Side-chain changes in a nanobody designed against a bacterial toxin

A phenylalanine projecting from a helix was the most distinctive residue of the site examined on this bacterial toxin. Beside it lay two leucines and an alanine, forming a nonpolar patch bordered by charged residues, with the toxin's N-terminal segment and several strand residues nearby.

The target sequence was: MKYEWDSEKNEWLKEERGISFEKILFHLARGDVWKLTDHPDQENYPGQRIYFVVVEDYIYLVPHVVEKDDIFLKTIIPSRKATQAYKKEQEG

The starting binder, a nanobody of 118 residues, was: QVQLVESGGGLVQPGGSLRLSCAASGFTSSYDVMTWVRQAPGKGPEWIAVIFSDGNTYRTDSTKGRFTISRDNAKNTLYLQMTSLKPEDTALYYCAKFNLLRAKLEYRGPGTQVTVSS

Predicted complex (target, then binder):
């Protein structure tokens, strides 16, 4: 089993968003996951799940699929809405 | 039942080297990610390095490349090679198992103490 992603996508993410799948996996491995959900649009994204990963107090959505023994990471999406909800939850 | 037991810590002079071991027993999943974490007195945990089931690794920048994670699958053992040790590396070092499928930290070991002092 391994973790996979599109290498061209990863380079684009580094250049355009300042984030990489490697950095996301590091935060995942340390438990910086606010939540894990199914993708809300199962008609267009069947079987896709989303990690909500905390990086420097900001929430990144990481859509992925699980096929047999592989986890394929699709992209990394910074989310202002999720960050606002996360921070509100931390305030109590 | 998975158990994680660290060893290899001790007292070492600045500039020295240590290799920590983490022996894992019990069944492990291909979704398991192994990590080294350290915790100094009065501070929160600091994740040092991770190794995935396929052998890919990631390290924190805070150690400036002085620490290397590796694994021996035949012995079911995780290693942390530490070099150029500094007093600020003094901490309890432990290994932990995270399951990516469930997005949960499942186990951690009791840790091994590393003390860097002249």

Residues were numbered sequentially along each chain, without an antibody numbering scheme. All structures and outcomes described here were computed predictions, and none was confirmed by experiment.

In the starting model, the binder's framework residue W47 and its CDR2 residues V50 and Y58 surrounded that phenylalanine, target F26. Binder F52 lay against target Y3 and L25, while V33 and T35 of CDR1 met target A29. CDR3 covered target L28 with F98 and L100, and made backbone hydrogen bonds to target R49 and Y51. This design was the initial lead, and each new design was made from the current lead and compared with it.

The first design, F98L/L100F, came out behind in the prediction. Binder F98 had rested on target L28, A29, G31 and V33, and binder L100 on target Y3 and L28. With the two side chains exchanged, the model could not place the binder reliably. Because the composition was unchanged, the result suggested that the placement of nonpolar bulk mattered, although neither mutation could be blamed individually.

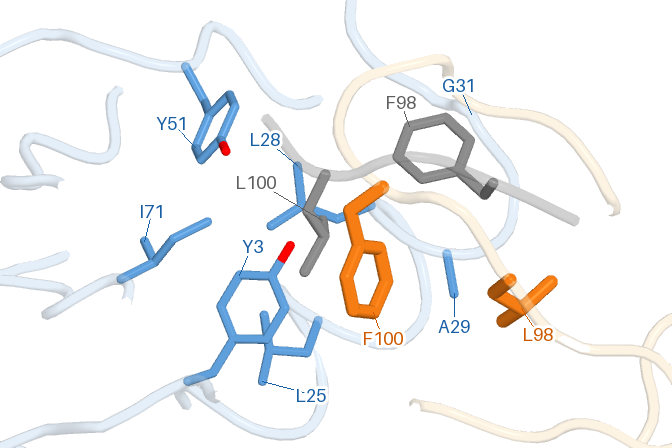
Binder mutations F98L/L100F near target Y3, L28 and A29, with old side chains in gray, new ones in orange and target residues in blue. Only one of the repeated predictions is pictured each time, with dashes for its possible hydrogen bonds; some don't hold up in repeat predictions, and the text doesn't count them.

S53W/D54Y, in CDR2, was predicted to diminish binding. Binder S53 had only grazed target M1 and Y3, while binder D54 lay against target K2. The variant had no dependable binding pose. Two large rings may have crowded the target's N-terminal segment, or the loss of a negative charge beside the lysine may have been costly.

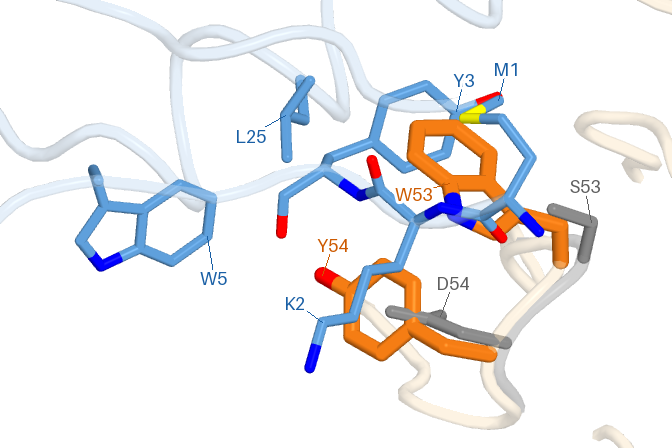
S53W/D54Y laid onto the earlier design's pose, beside target M1, K2 and Y3.

With L100A alone, the nanobody was less likely to bind, by the model, and its position on the toxin became uncertain. Alanine could in principle have kept the backbone hydrogen bond to target Y51, but it lacked leucine's reach toward target Y3 and L28. The side chain itself therefore appeared to be important.

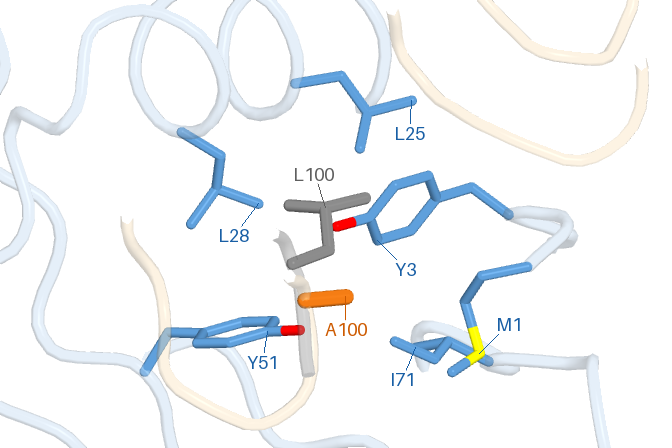
L100A among target Y3, L25, L28 and Y51.

The F98I/L100V design also fell behind the current lead in the prediction. No convincing complex emerged to replace the original packing around target L28. Isoleucine and valine are both hydrophobic, but they are smaller than the residues they replaced and branch close to the backbone, so they may have filled the site poorly or altered the loop.

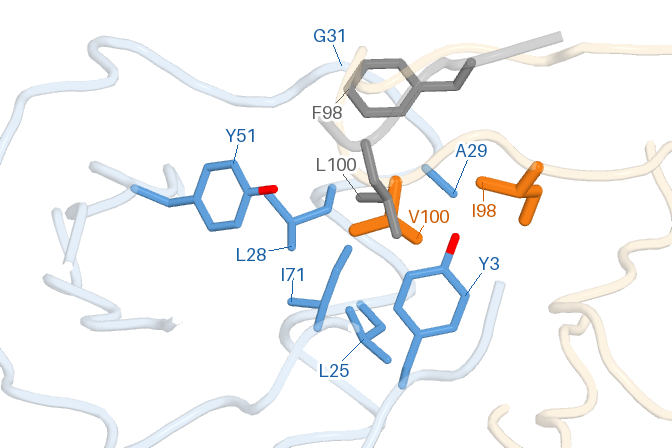
F98I/L100V with target Y3, L28, A29 and Y51.

L100M left predicted binding essentially unchanged. Methionine lay against target Y3 and L28 as leucine had, and the backbone hydrogen bond to target Y51 persisted. A flexible nonpolar chain of similar volume thus seemed an adequate substitute, but it offered no advantage, and leucine was retained.

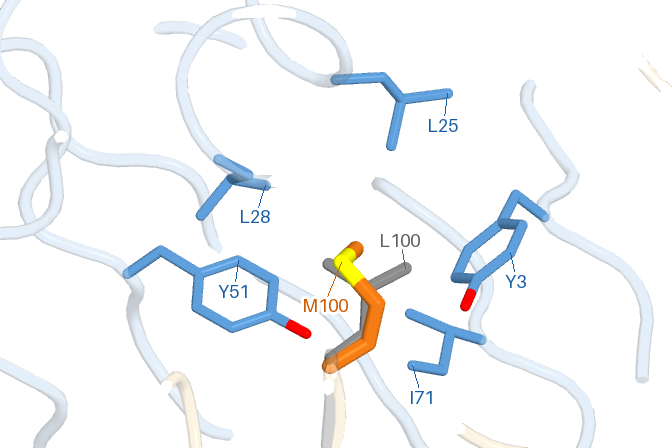
L100M beside target Y3, L28 and Y51.

L100D made binding less likely, according to the model, which found no well-defined arrangement for the complex. Aspartate branches at the same carbon as leucine, but its carboxylate is costly to remove from water. That penalty probably made it unsuitable for the largely nonpolar space by target Y3 and L28.

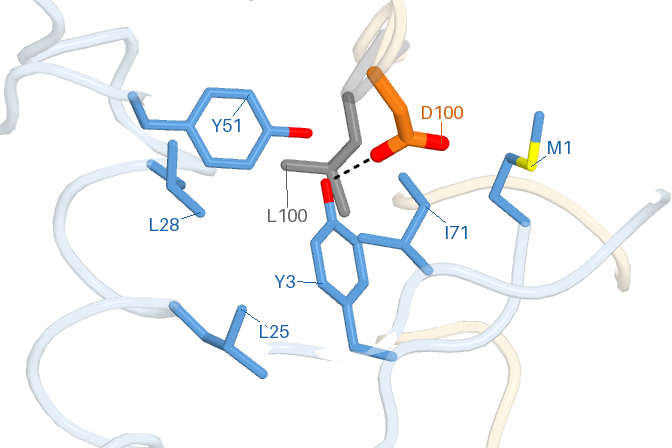
L100D among target Y3, L25, L28 and I71.

T28P/V33A, in CDR1, was predicted to boost binding, and this design became the current lead. Binder position 28 had no consistent target contact before or after, and shortening binder V33 removed its contact with target A29. Elsewhere, binder W47 gained contact with A29, binder F52 reached target K2, and binder D54 formed a salt bridge with that lysine. Binder V50 lost target F26 and A29, and binder Y31 lost target I71. Proline may have stiffened the loop, or alanine may have let the surfaces settle differently, but the two effects were not separated.

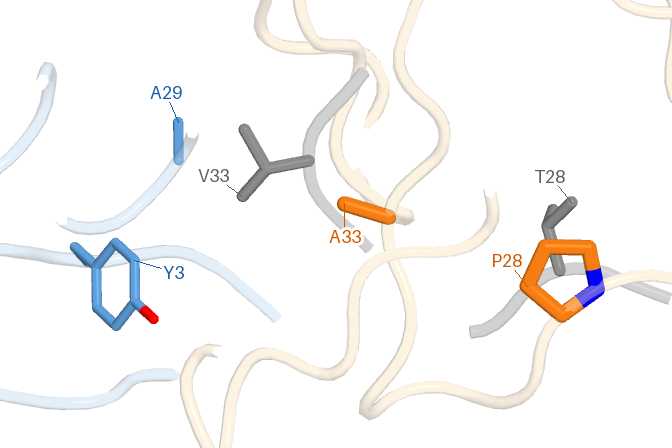
T28P/V33A shown with target Y3 and A29.

Added to this lead, F52M/Y58F came out behind in the prediction. Binder F52 had contacted target K2 and Y3, whereas methionine contacted Y3 and L25. Binder position 58, modelled against target L25 at this stage, kept that contact without its hydroxyl. Binder V50 and L101 picked up target A29 and M1, respectively, but the salt bridge from binder D54 to target K2 disappeared, a loss that may have outweighed the new packing.

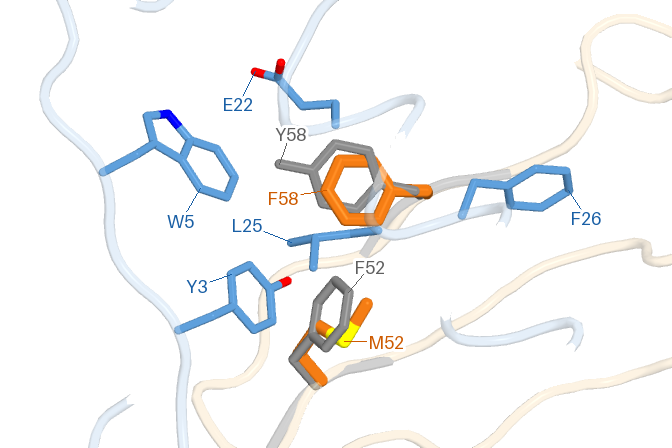
F52M/Y58F near target Y3, L25 and F26, with the old binder laid onto the new pose.

The single mutation D54N was likewise predicted to diminish binding. Aspartate had both touched target K2 and paired with its charge, while the neutral asparagine made no lasting target contact. Among other rearrangements, binder F52 moved from target K2 to L25, and binder L101 lost a backbone hydrogen bond to target Y51. Since aspartate and asparagine are nearly the same size, charge was the likely reason for the difference in this pose.

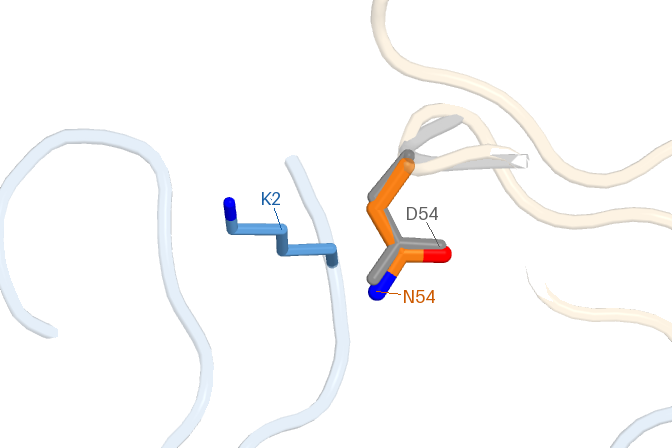
D54N and target K2, with the old binder superimposed on the new pose.

F98Y came out about level with the current lead in the prediction and was not carried forward. The ring kept its contacts with target Y3, L28 and A29, and the tyrosine added hydrogen bonds to Y3 and the backbone of L28. These bonds may only have repaid the cost of taking the hydroxyl out of water, a common result when a polar group enters an interface.

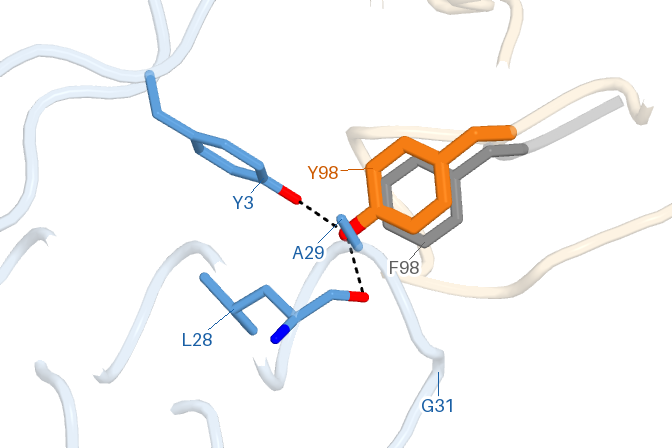
F98Y beside target Y3, L28 and A29.

The R102M/A103F design was far less likely to bind, by the model. Binder R102 had only brushed target L36, and binder A103 had sat against target Y51, but the variant could not be docked with any confidence. A phenyl ring may have been too large for the space occupied by alanine, although removal of the arginine could also have contributed.

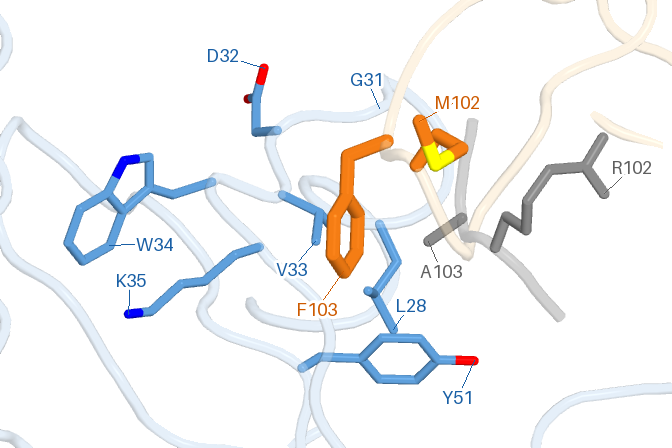
R102M/A103F laid onto the earlier design's pose, near target V33, W34, K35 and Y51.

A33L came out ahead in the prediction and became the current lead, with T28P retained. Where alanine had made no stable contact, leucine reached target Y3, L25 and A29. The pose shifted, bringing binder Y31 to target D69, binder V50 back to target F26 and binder F52 to target E22. In exchange, target K2 lost its contact with F52 and its salt bridge with binder D54, and binder S53 lost a hydrogen bond to the backbone of target M1. Leucine extends farther than alanine or the original valine, and its nonpolar packing in the new pose apparently more than compensated for those polar interactions.

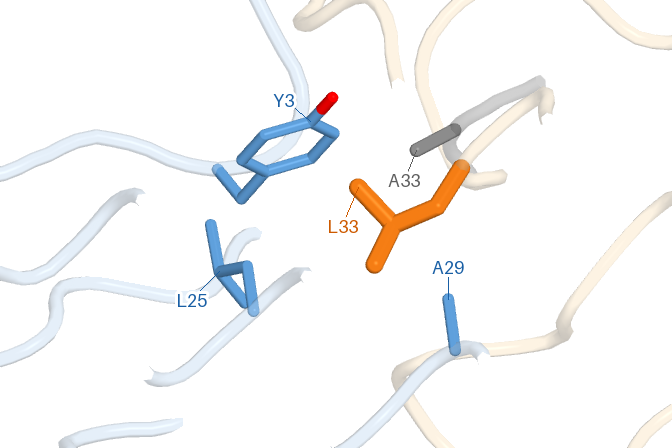
A33L with target Y3, L25 and A29, the old binder being laid onto the new pose.

F52R was predicted to diminish binding sharply. The phenylalanine had lain against target Y3, E22 and L25. Arginine kept the L25 contact and hydrogen bonded to the backbone of Y3, but binder L33 lost target A29, binder V50 lost target F26 and binder Y31 lost target D69. New contacts with the target's N-terminal residues did not make up the difference. A charged, flexible side chain seemed a poor replacement for a ring on this partly nonpolar surface.

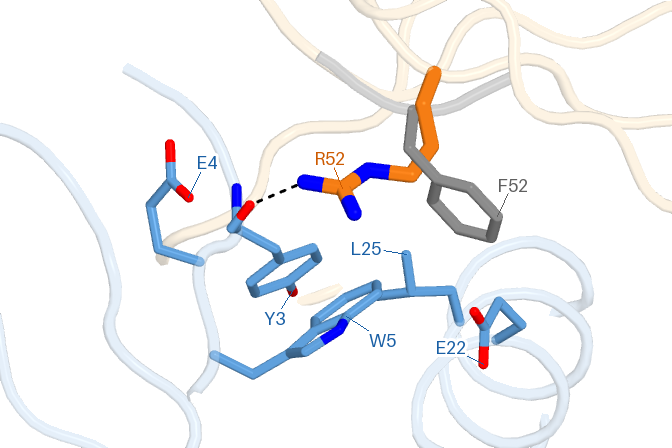
F52R among target Y3, W5, E22 and L25.

F98W fell far behind the current lead in the prediction. Binder F98 had fitted against target L28 and A29, and with tryptophan the model no longer settled on a credible complex. Given that tyrosine had been tolerated in an earlier lead, the wider double ring probably exceeded the room available.

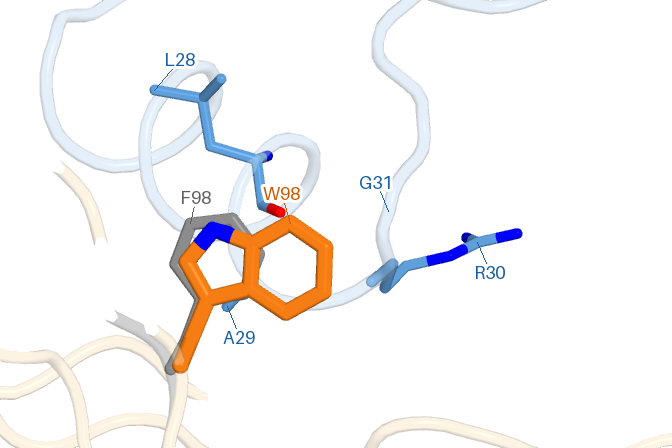
F98W next to target L28, A29, R30 and G31.

Y31K made the nanobody more likely to bind, by the model, and was carried into the current lead. Tyrosine had contacted target K2 and D69, whereas lysine only skimmed target M1, K2 and Y3. Binder W47 gained a hydrogen bond to the backbone of target A29. However, binder F52 lost target Y3, binder L100 lost packing against target Y51 and I71, and binder D54 approached the like charge of target E22. These mixed changes did not clearly explain the improvement.

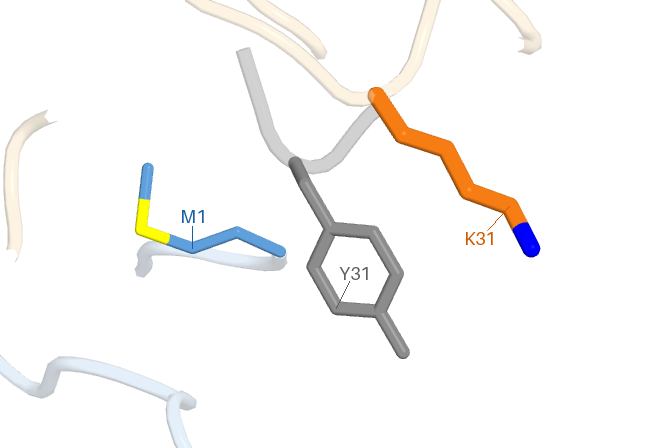
Y31K and target M1, with the old binder laid onto the new pose.

F52R, repeated on the lead containing K31, again came out far behind in the prediction. The ring had been resting on target W5, E22 and L25, and this time arginine yielded no trustworthy pose. The nearby glutamate might have seemed a natural partner for a positive charge, but both backgrounds suggested that aromatic packing was worth more.

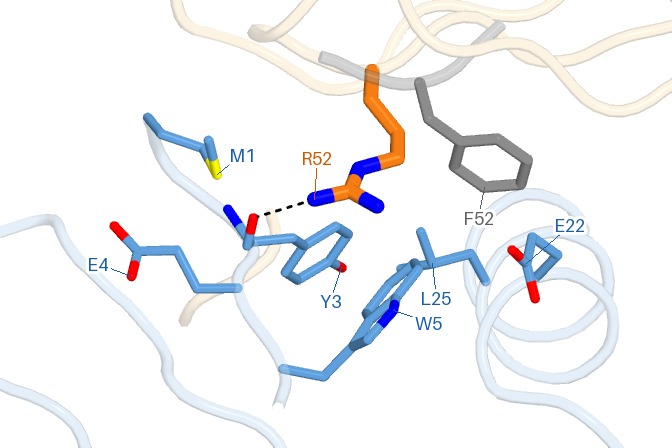
F52R in the K31 background, with target Y3, W5, E22 and L25.

The best design overall carried T28P/Y31K/V33L relative to the start, with position 33 having passed through alanine. It came out far ahead of the starting nanobody in the prediction, and its interface was modelled with confidence.

Its sequence was: QVQLVESGGGLVQPGGSLRLSCAASGFPSSKDLMTWVRQAPGKGPEWIAVIFSDGNTYRTDSTKGRFTISRDNAKNTLYLQMTSLKPEDTALYYCAKFNLLRAKLEYRGPGTQVTVSS

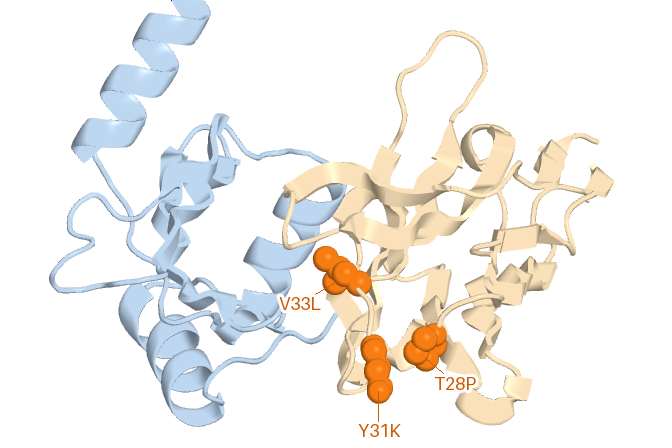
The final complex, with the target in pale blue, the binder in pale orange and side chains that differ from the start as orange spheres.

Taken together, the predictions favored a binder that covered the target helix and neighboring Y3 with closely sized nonpolar side chains. Leucine served best at binder position 33, against target Y3 and L25, and leucine or methionine suited position 100. Binder position 98 accepted phenylalanine or tyrosine over target L28 and A29, while position 52 favored phenylalanine against target W5, E22 and L25. Binder W47, V50 and Y58 enclosed target F26, and backbone hydrogen bonds joined binder S53, L100 and L101 to target Y3, Y51 and R49, respectively. At the edge, lysine was preferred to tyrosine at binder position 31. Aspartate was preferred to asparagine at position 54, although that comparison preceded the loss of its salt bridge.

The predictions disfavored alanine or aspartate at binder position 100, tryptophan at 98 and arginine at 52. They also disfavored the paired aliphatic and aromatic rearrangements at 98 and 100, and the pairs that introduced rings at 53 and 54 or at 103. By the model, this target rewarded nonpolar side chains that fitted the available space more reliably than it rewarded bulk alone or extra hydrogen bonds.